The starting design was an antibody Fv set against a DUF6881 domain-containing protein from Enterobacterales, possibly just one domain of it.

Target sequence: MKYIKVHWDHLFDDEPTELYSEIDDSRYEVRKVEVFSTGELIFSDQSTPKDISTLGELPIPSLNEINKDSQFKAIYIDADEFENVWIKAIKK

Starting design: VH: QVQLVQSGAEVKKPGASVKVSCKAFGYNISMDLMHWVRQAPGQGLEWVGWIFAILGDTNYAQKFQGRVTMTRDTSISTAYMELSRLRSDDTAVYYCARQSYTKLRLDIWGQGTMVTVSS VL: DIQMTQSPSSVSASVGDRVTIACRASESVNSLFNWYQQRPGKAPQLLIYAASILHSGVPSRFSGSGSGTDFTLTINSLQPEDFATYYCQQLFDLRTTFGGGTKLEIK

Here is the predicted structure of the unmutated complex.
């Protein structure tokens, strides 16, 4: 598994500003946390119903491809950083 | 403030090609699936295909395989659809419509481009 | 290909009426199902996604229901701006299809 953090600079009201993804060897997202400017966290995993899931339907592009667009800043992160955000998102 | 603006109307003869552009304002299309949907006069909506802008991957409806080419230039936030070997029954309004790659809906539509094919 | 069958193809109604439009998929699309409104001379606009969730800015008089193969759009207390054509759409496997449309006309 690899772990990606993406910062997204945009003006949409309904899109996240930070995205955390756990991806498999084929680069499909298997867990995801979206962070909104309000501080709201939305999470998805493979058990999340497809109609409300935020998991991408296509493989995540390479970080080099993502970072060519100046609205994004994507980096690899370790599993501990992802799990900390995941635990925060699922906690109620 | 976010919008898709398409190129102007086209009049073509049978056998020609047409290339329609769709430029995004207020954001960049790189992480979108840009769909193309057409509507013949008095008819319903017909899906043509999509392009995933960041990678250039495409998916075309079977009816258009071999005649349609979708491209993009993410540096100017613009998607393109080219339709070749035009027939009179290709006369339609052609729309671009955005799908964010994680959302299963077309939430932003261009104004449409009328393509008229007549002899 | 998943075929979307919309009924009726047209309906006449008066301001204040309640209208129901049906759409059937040839195979299950779960809730990966949307409704669009198209006013004369305009591009379509997203109305409802995930079968029942209103898009931002859509009045509460619109509602959607259903899952699997059978879906309905209901418009309560019709307003003059609601006279338009309505399209259903499935987006189950990224190869979308639309219903044939339902034209809602003023009586």
């Amino acid at each position: 598994m690899k772990y990606i953090k993406v910062h997204w600079d945009h003006l949409f009201d309904d899109e996240p500003t930070e995205l955390y993804s756990e991806i498999d060897d084929s680069r499909y997202e298997v867990r995801k946390v979206e962070v909104f400017s309000t501080g709201e966290l939305i999470f998805s995993d493979q058990s999340t119903p497809k109609d409300i899931s935020t998991l991408g339907e296509l493989p995540i592009p390479s970080l080099n491809e993502i970072n060519k667009d100046s609205q994004f800043k994507a980096i690899y992160i370790d599993a501990d950083e992802f799990e900390n955000v995941w635990i925060k998102a699922i906690k109620k | 403030q976010v919008q898709l603006v398409q190129s102007g109307a086209e009049v073509k003869k049978p056998g020609a090609s047409v290339k329609v552009s769709c430029k995004a304002f207020g954001y960049n299309i790189s992480m979108d699936l840009m769909h193309w949907v057409r509507q013949a006069p008095g008819q319903g909506l017909e899906w043509v295909g999509w392009i995933f802008a960041i990678l250039g991957d495409t998916n075309y409806a079977q009816k258009f395989q071999g005649r349609v080419t979708m491209t993009r230039d993410t540096s100017i936030s613009t998607a393109y659809m080219e339709l070749s070997r035009l027939r009179s029954d290709d006369t339609a309004v052609y729309y671009c419509a955005r799908q964010s790659y994680t959302k299963l809906r077309l939430d932003i539509w261009g104004q449409g481009t009328m393509v008229t094919v007549s002899s | 290909d998943i075929q979307m069958t919309q009924s009726p193809s047209s309906v006449s109604a008066s301001v204040g009426d309640r209208v129901t439009i049906a759409c059937r998929a040839s195979e299950s699309v779960n809730s990966l199902f949307n409704w669009y409104q198209q006013r004369p001379g305009k591009a379509p606009q997203l109305l409802i996604y995930a079968a029942s969730i209103l898009h931002s800015g859509v009045p509460s008089r619109f509602s959607g229901s259903g899952s699997g193969t059978d879906f309905t759009l209901t418009i309560n207390s019709l307003q003059p701006e609601d006279f338009a054509t309505y399209y259903c759409q499935q987006l189950f496997d990224l190869r979308t299809t639309f219903g044939g449309g339902t034209k809602l006309e003023i009586k």

The structures and outcomes here are all predictions, with no measured affinities behind them. Numbering runs sequentially along each chain rather than following an antibody scheme.

Heavy CDR1 and CDR2 lay over a largely hydrophobic target surface that included Leu58, Pro61, Ile66 and Phe72. Heavy CDR3 met the acidic target loop carrying Asp14 and Glu15, while the light chain sat against target Lys50 and Asp51 and reached Glu57 and Leu58. Each trial was built on, and compared with, the best design so far, called the incumbent.

## Trial 1: Heavy Lys103→Arg

Heavy Lys103, in CDR3, formed a salt bridge with target Glu15 and a hydrogen bond to the backbone of Asp14. With arginine there, the design came out far ahead in the prediction and became the incumbent.

Arg103 bridged both target Glu15 and Glu34, probably because its broad guanidinium group could serve more than one carboxylate. Elsewhere, target Lys50 gained a salt bridge with light Asp93 and lost a hydrogen bond with the backbone of light Phe92.

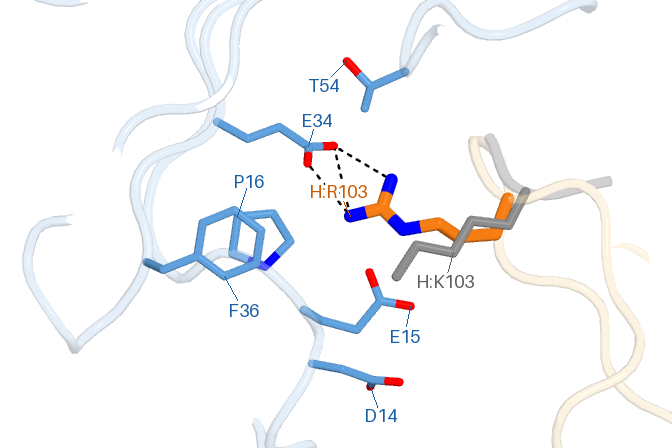
Heavy Lys103→Arg near target Asp14, Glu15 and Glu34, with the old side chain gray, the new one orange and target residues blue. Here and below, any dashes link polar atoms that lie close in one sampled model; the description keeps to bonds found in a majority of the models.

## Trial 2: Heavy Asn28→Tyr and Arg103→Gly

Heavy Asn28, in CDR1, rested against target Asp69 and hydrogen-bonded through its backbone to Gln71, while heavy Arg103 paired with Glu15 and Glu34. The double edit fell far behind in the prediction.

No reliable placement on the target emerged. Glycine cannot make arginine's salt bridges, which was a plausible cause, though the tyrosine may have contributed.

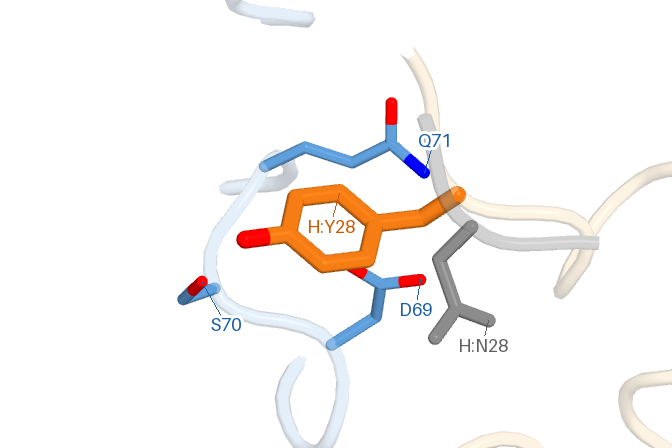
Heavy Asn28→Tyr beside target Asp69, Ser70 and Gln71.

## Trial 3: Heavy Asn28→Ser

This time heavy Asn28, the neighbor of target Asp69 and Gln71, was changed alone. The prediction put the variant about level with the incumbent, so asparagine stayed.

Ser28 kept the backbone bond to Gln71 and hydrogen-bonded to Asp69. One small polar residue apparently stood in for another.

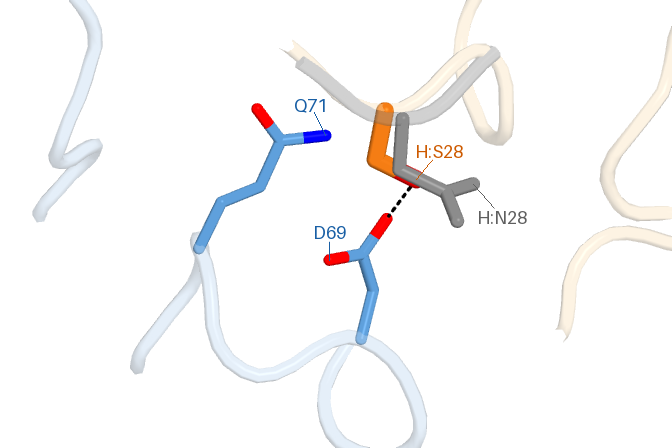
Heavy Asn28→Ser with target Asp69 and Gln71.

## Trial 4: Heavy Phe52→Ile

The ring of heavy Phe52, in CDR2, lay against target Leu58 and Pro61. Isoleucine left the design far behind in the prediction.

The modelled complex was too uncertain to show new contacts. Being hydrophobic was evidently not enough, and the shorter, β-branched side chain may have lacked the necessary reach.

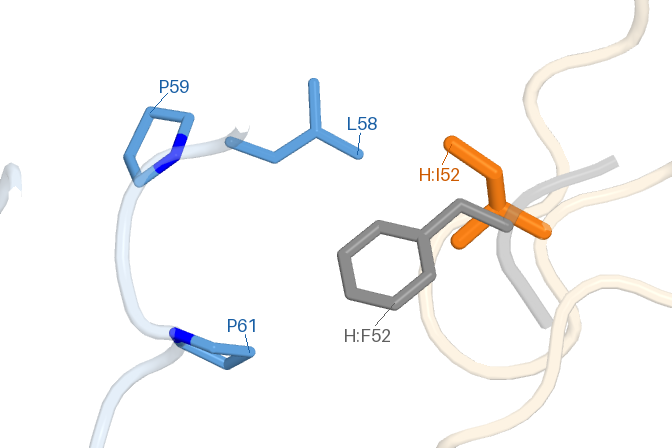
Heavy Phe52→Ile near target Leu58, Pro59 and Pro61.

## Trial 5: Heavy Tyr101→Ile

In CDR3, heavy Tyr101 contacted target Gly56 and Leu58 and hydrogen-bonded to the Leu58 backbone. The isoleucine variant came out behind in the prediction.

Ile101 only grazed target Gly56 and Glu57, and heavy Leu33 lost contact with Leu58. A smaller aliphatic group probably could not fill the space the ring had occupied.

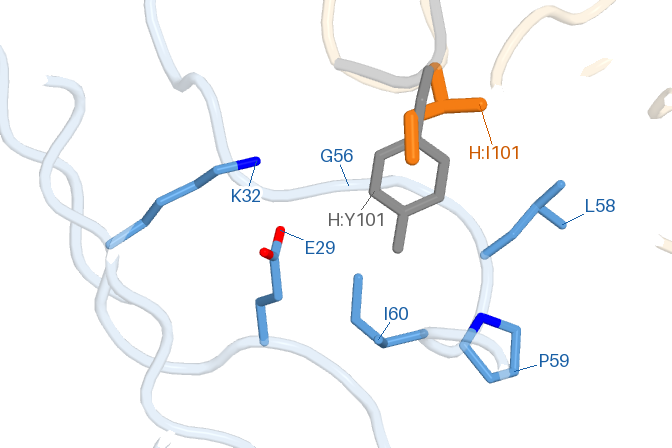
Heavy Tyr101→Ile with target Gly56, Leu58 and Ile60.

## Trial 6: Heavy Ile54→Val and Leu55→Phe

Both heavy CDR2 residues leaned on target Pro61, and Ile54 also met Glu65 and Ile66 in a target helix. Together, the edits finished far behind the incumbent in the prediction.

The variant had no dependable docking arrangement. Shrinking one side chain while enlarging its neighbor may have spoiled a close fit, but neither edit was tested alone.

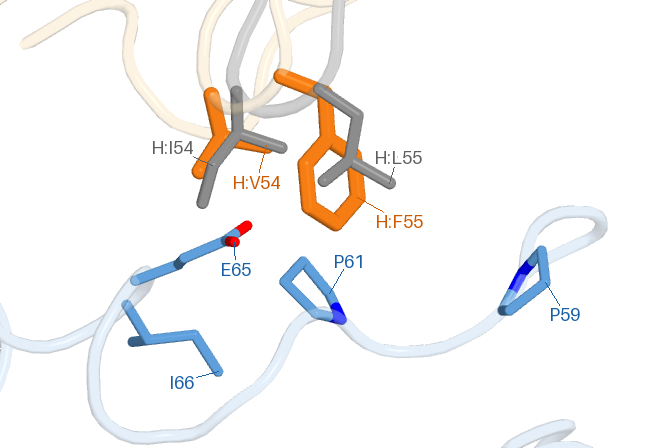
Heavy Ile54→Val and Leu55→Phe beside target Pro61, Glu65 and Ile66.

## Trial 7: Heavy Asn28→Pro and Arg103→Asn

Heavy Asn28 supplied the backbone bond to target Gln71, and heavy Arg103 the salt bridges to Glu15 and Glu34. The prediction placed this pair of edits far behind.

Where the variant sat remained unclear. Proline lacks a backbone NH and restricts loop shape, while asparagine lacks arginine's charge and length, so either could have been responsible.

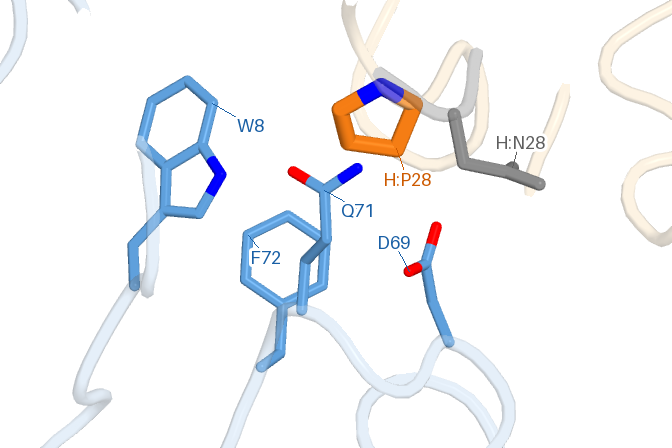
Heavy Asn28→Pro near target Asp69, Gln71 and Phe72.

## Trial 8: Heavy Asn28→His and Tyr101→Thr

Heavy Asn28 touched target Asp69 and Gln71, and heavy Tyr101 lay along Gly56 and Leu58. This combination came out behind in the prediction.

His28 kept the backbone bond and contacted both Asp69 and Gln71, but Thr101 merely brushed Gly56 and Glu57. Heavy Leu33, heavy Ser100 and light Asp93 lost target interactions, although light Phe92 regained its bond to Lys50. The resemblance to trial 5 made the missing ring at heavy 101 the likelier cause.

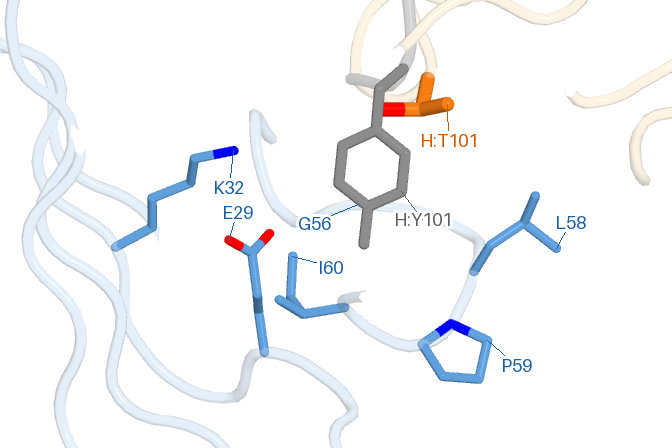
Heavy Tyr101→Thr alongside target Gly56, Leu58 and Ile60.

## Trial 9: Light Leu32→Phe and Leu94→Val

Light Leu32, in CDR1, sat against target Lys50 and Asp51, and light Leu94, in CDR3, against Glu57 and Leu58. The variant landed far behind in the prediction.

Phe32 kept the same partners, whereas Val94 made no consistent contact. Heavy Leu33, heavy Phe52 and light Asp93 each lost an interaction, while heavy Val2 picked up target Leu11. Shortening light 94 may have loosened the interface, though the bulkier Phe32 could also have shifted it.

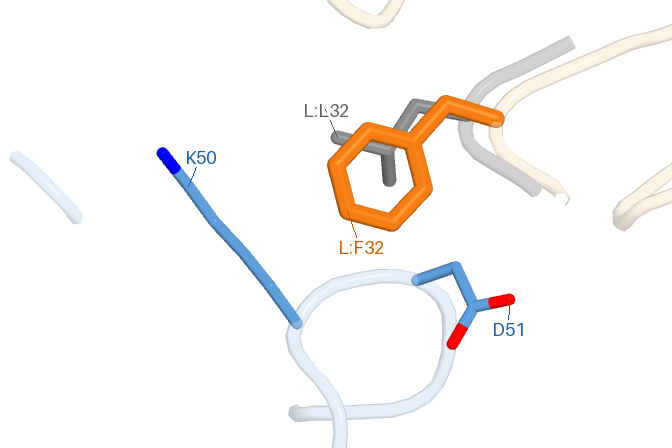
Light Leu32→Phe with target Lys50 and Asp51.

## Trial 10: Heavy Tyr101→His and light Asp93→Glu

Heavy Tyr101 engaged target Gly56 and Leu58, and light Asp93 paired with Lys50. In the prediction, the edited design ended up behind the incumbent.

His101 made only glancing contact with target Gly56, Glu57 and Ile60, light Glu93 did not keep the salt bridge, and heavy Met31 came off Pro61. Histidine may have been too small or polar, and glutamate too long for the original pairing.

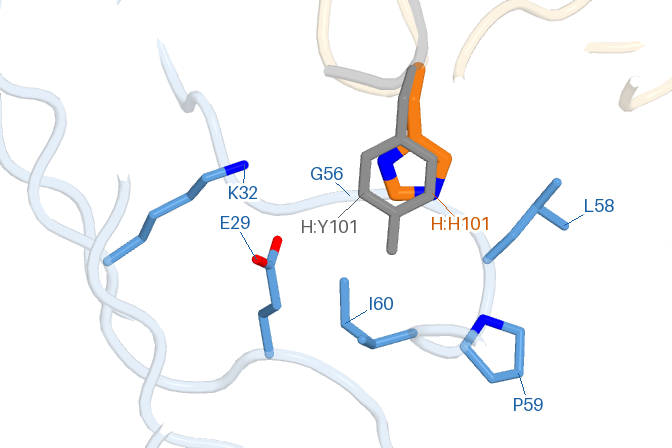
Heavy Tyr101→His near target Gly56, Leu58 and Ile60.

## Trial 11: Heavy Phe52→Arg and Tyr101→Phe

Heavy Phe52 covered target Leu58 and Pro61, while heavy Tyr101 touched Gly56 and Leu58 and bonded to the latter's backbone. The pair came out ahead in the prediction, and both edits joined Arg103 in the incumbent.

Arg52 still lay against Leu58 and added a hydrogen bond to the Pro59 backbone. Phe101 had different partners altogether: Trp8, Leu19 and Phe72, on the target's strands. Heavy Thr102 moved from target Thr54 to Glu15 and Pro16, while heavy Met31 lost Pro61 and heavy Leu33 lost Leu58. Removing the hydroxyl plausibly let the ring settle among hydrophobic residues, but the gain could not be assigned to either edit alone.

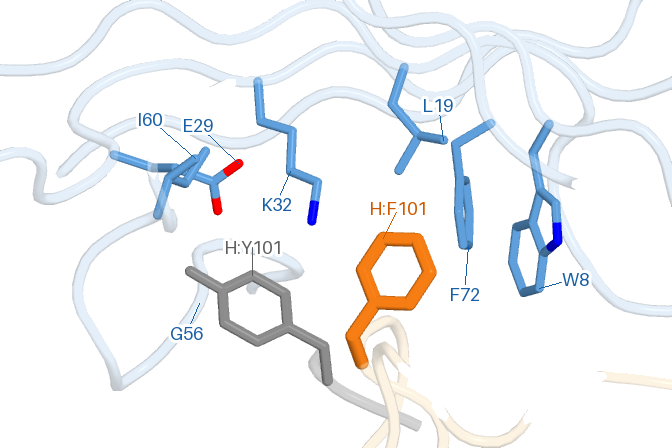
Heavy Tyr101→Phe with target Trp8, Leu19, Gly56 and Phe72.

## Trial 12: Heavy Arg98→Pro and Arg103→Lys

Heavy Arg98, at the base of CDR3, rested on target Phe12 and formed a salt bridge with Glu15, while heavy Arg103 now paired with Glu34. Changing both put the design far behind in the prediction.

Pro98 had no lasting contact, and Lys103 paired with Asp14 and Glu15 instead of Glu34. Lysine had already been the poorer residue in trial 1, and proline probably added to the cost by removing a charge and constraining the loop.

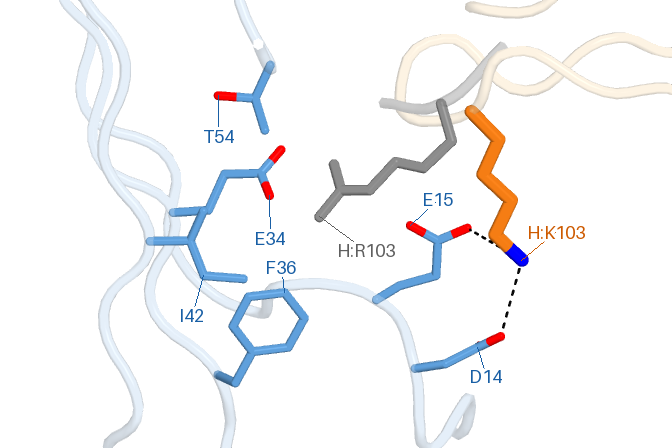
Heavy Arg103→Lys among target Asp14, Glu15 and Glu34.

## Trial 13: Heavy Ile108→Trp

Heavy Ile108, at the end of CDR3, scarcely reached target Phe12. Tryptophan ran roughly even with the incumbent in the prediction and was not kept.

Trp108 did settle against Phe12, while heavy Thr102 lost its packing against Glu15. Those changes may have offset each other, or Phe12 may already have been adequately covered.

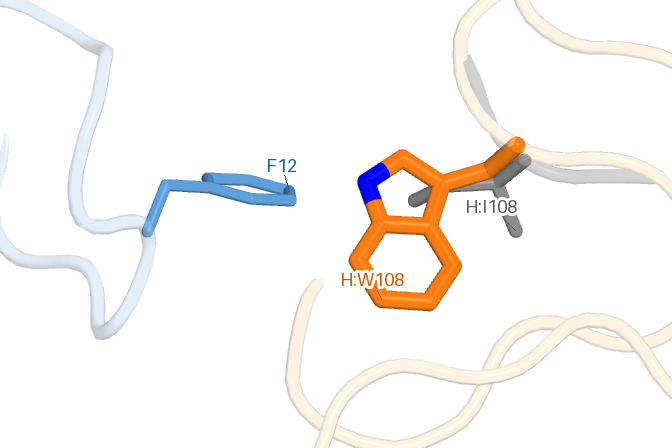
Heavy Ile108→Trp beside target Phe12.

## Trial 14: Light Asn30→Tyr and Thr96→Ser

Light Asn30, in CDR1, only skimmed target Lys50 and Asp51, and light Thr96, in CDR3, had no regular target contact. The prediction put the variant ahead, making it the incumbent.

Tyr30 lay against Lys50, and light Ser31 gained a backbone hydrogen bond to Asp51. An aromatic ring suits lysine's long aliphatic stem, which may explain the gain. Ser96 also lacked a stable contact, though an indirect contribution remained possible.

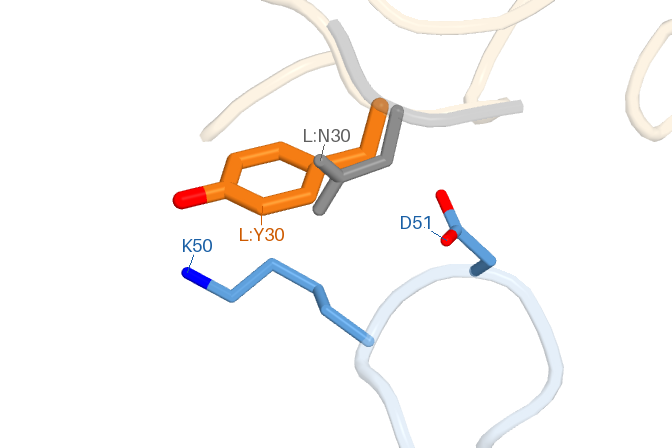
Light Asn30→Tyr next to target Lys50 and Asp51.

## Trial 15: Heavy Arg105→Asn and light Ser31→Tyr

Heavy Arg105, in CDR3, formed salt bridges with target Asp14 and Glu15. Light Ser31 hydrogen-bonded to Asp51 through both backbone and side chain. Their replacements came out far behind in the prediction.

Asn105 no longer held the target, and Tyr31 touched Asp51 without the hydrogen bonds. Heavy Leu55 and light Leu32 also lost contacts, though heavy Leu33 regained Leu58. Giving up polar interactions at both sites probably drove the result.

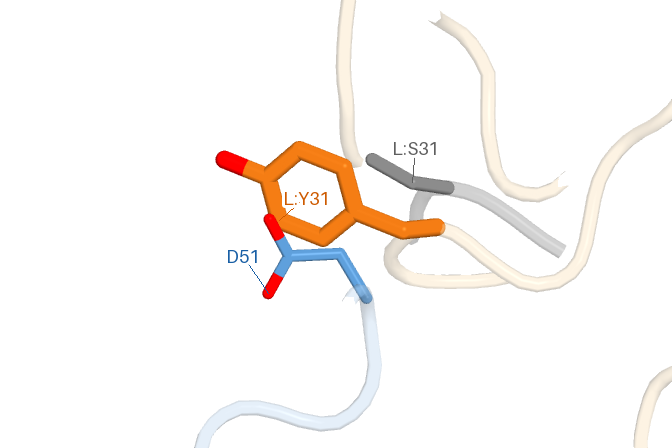
Light Ser31→Tyr beside target Asp51.

## Trial 16: Light Tyr30→Phe and Phe92→Met

Light Tyr30 rested on target Lys50, which light Phe92 only grazed. The variant drew about level in the prediction, and the incumbent stayed.

Phe30 kept the packing, and Met92 was just as peripheral as its predecessor. This suggested that the ring at light 30 mattered more than its hydroxyl.

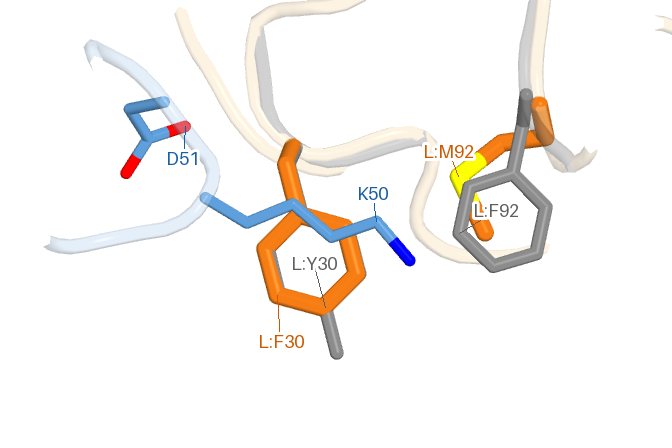
Light Tyr30→Phe and Phe92→Met with target Lys50 and Asp51.

## Trial 17: Heavy Phe101→Asp and Thr102→Met

Heavy Phe101 sat among target Trp8, Leu19 and Phe72, while heavy Thr102 hydrogen-bonded to Glu15 and touched Pro16. These edits dropped the design far behind in the prediction.

No trustworthy bound structure resulted. Aspartate probably suited neither the hydrophobic patch nor its acidic surroundings, and methionine lacked threonine's hydroxyl, so both may have hurt.

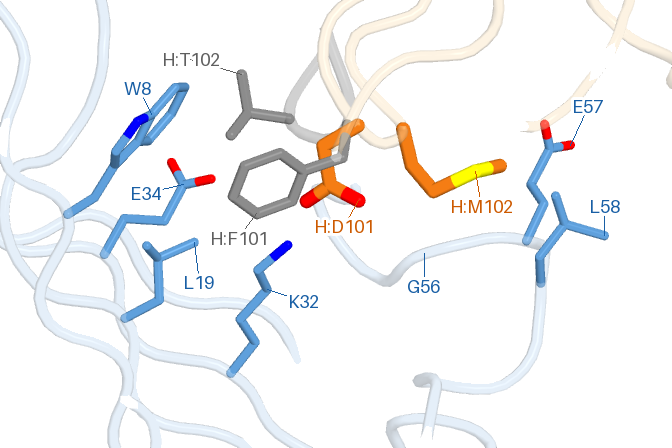
Heavy Phe101→Asp and Thr102→Met laid onto the earlier design's pose, near target Trp8, Leu19, Glu34 and Leu58.

## The best design and what the predictions favored

The overall best was the trial 14 design, carrying heavy Phe52→Arg, Tyr101→Phe and Lys103→Arg with light Asn30→Tyr and Thr96→Ser. It came out far ahead of the start in the prediction, with a confidently modelled interface.

Final design: VH: QVQLVQSGAEVKKPGASVKVSCKAFGYNISMDLMHWVRQAPGQGLEWVGWIRAILGDTNYAQKFQGRVTMTRDTSISTAYMELSRLRSDDTAVYYCARQSFTRLRLDIWGQGTMVTVSS VL: DIQMTQSPSSVSASVGDRVTIACRASESVYSLFNWYQQRPGKAPQLLIYAASILHSGVPSRFSGSGSGTDFTLTINSLQPEDFATYYCQQLFDLRSTFGGGTKLEIK

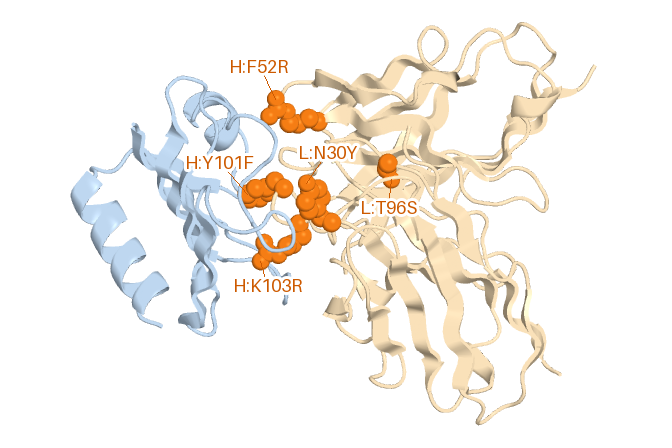
The whole final complex, with the target pale blue, the binder pale orange and side chains that differ from the start as orange spheres.

The predictions favored a positively charged heavy CDR3 facing target Asp14, Glu15 and Glu34. Arginine at heavy 103 had the clearest support, while the evidence for heavy Arg98 and Arg105 came from paired edits. Heavy 101 did best with a large aromatic side chain, in the best design a phenylalanine against target Trp8, Leu19 and Phe72.

Around target Leu58 and Pro61, the favored designs had phenylalanine or arginine at heavy 52 and retained heavy Ile54, heavy Leu55 and light Leu94. At target Lys50 and Asp51, they combined a ring at light 30 with a hydrogen-bonding serine at light 31. Serine at heavy 28, tryptophan at heavy 108 and methionine at light 92 appeared tolerated, with no clear benefit.

The changes to avoid, on these predictions, were removing the heavy CDR3 arginines, putting smaller or acidic residues at heavy 101, and placing isoleucine at heavy 52. Paired edits also argued, less directly, against shortening heavy 54 or light 94 and against bulky rings at heavy 55, light 31 or light 32.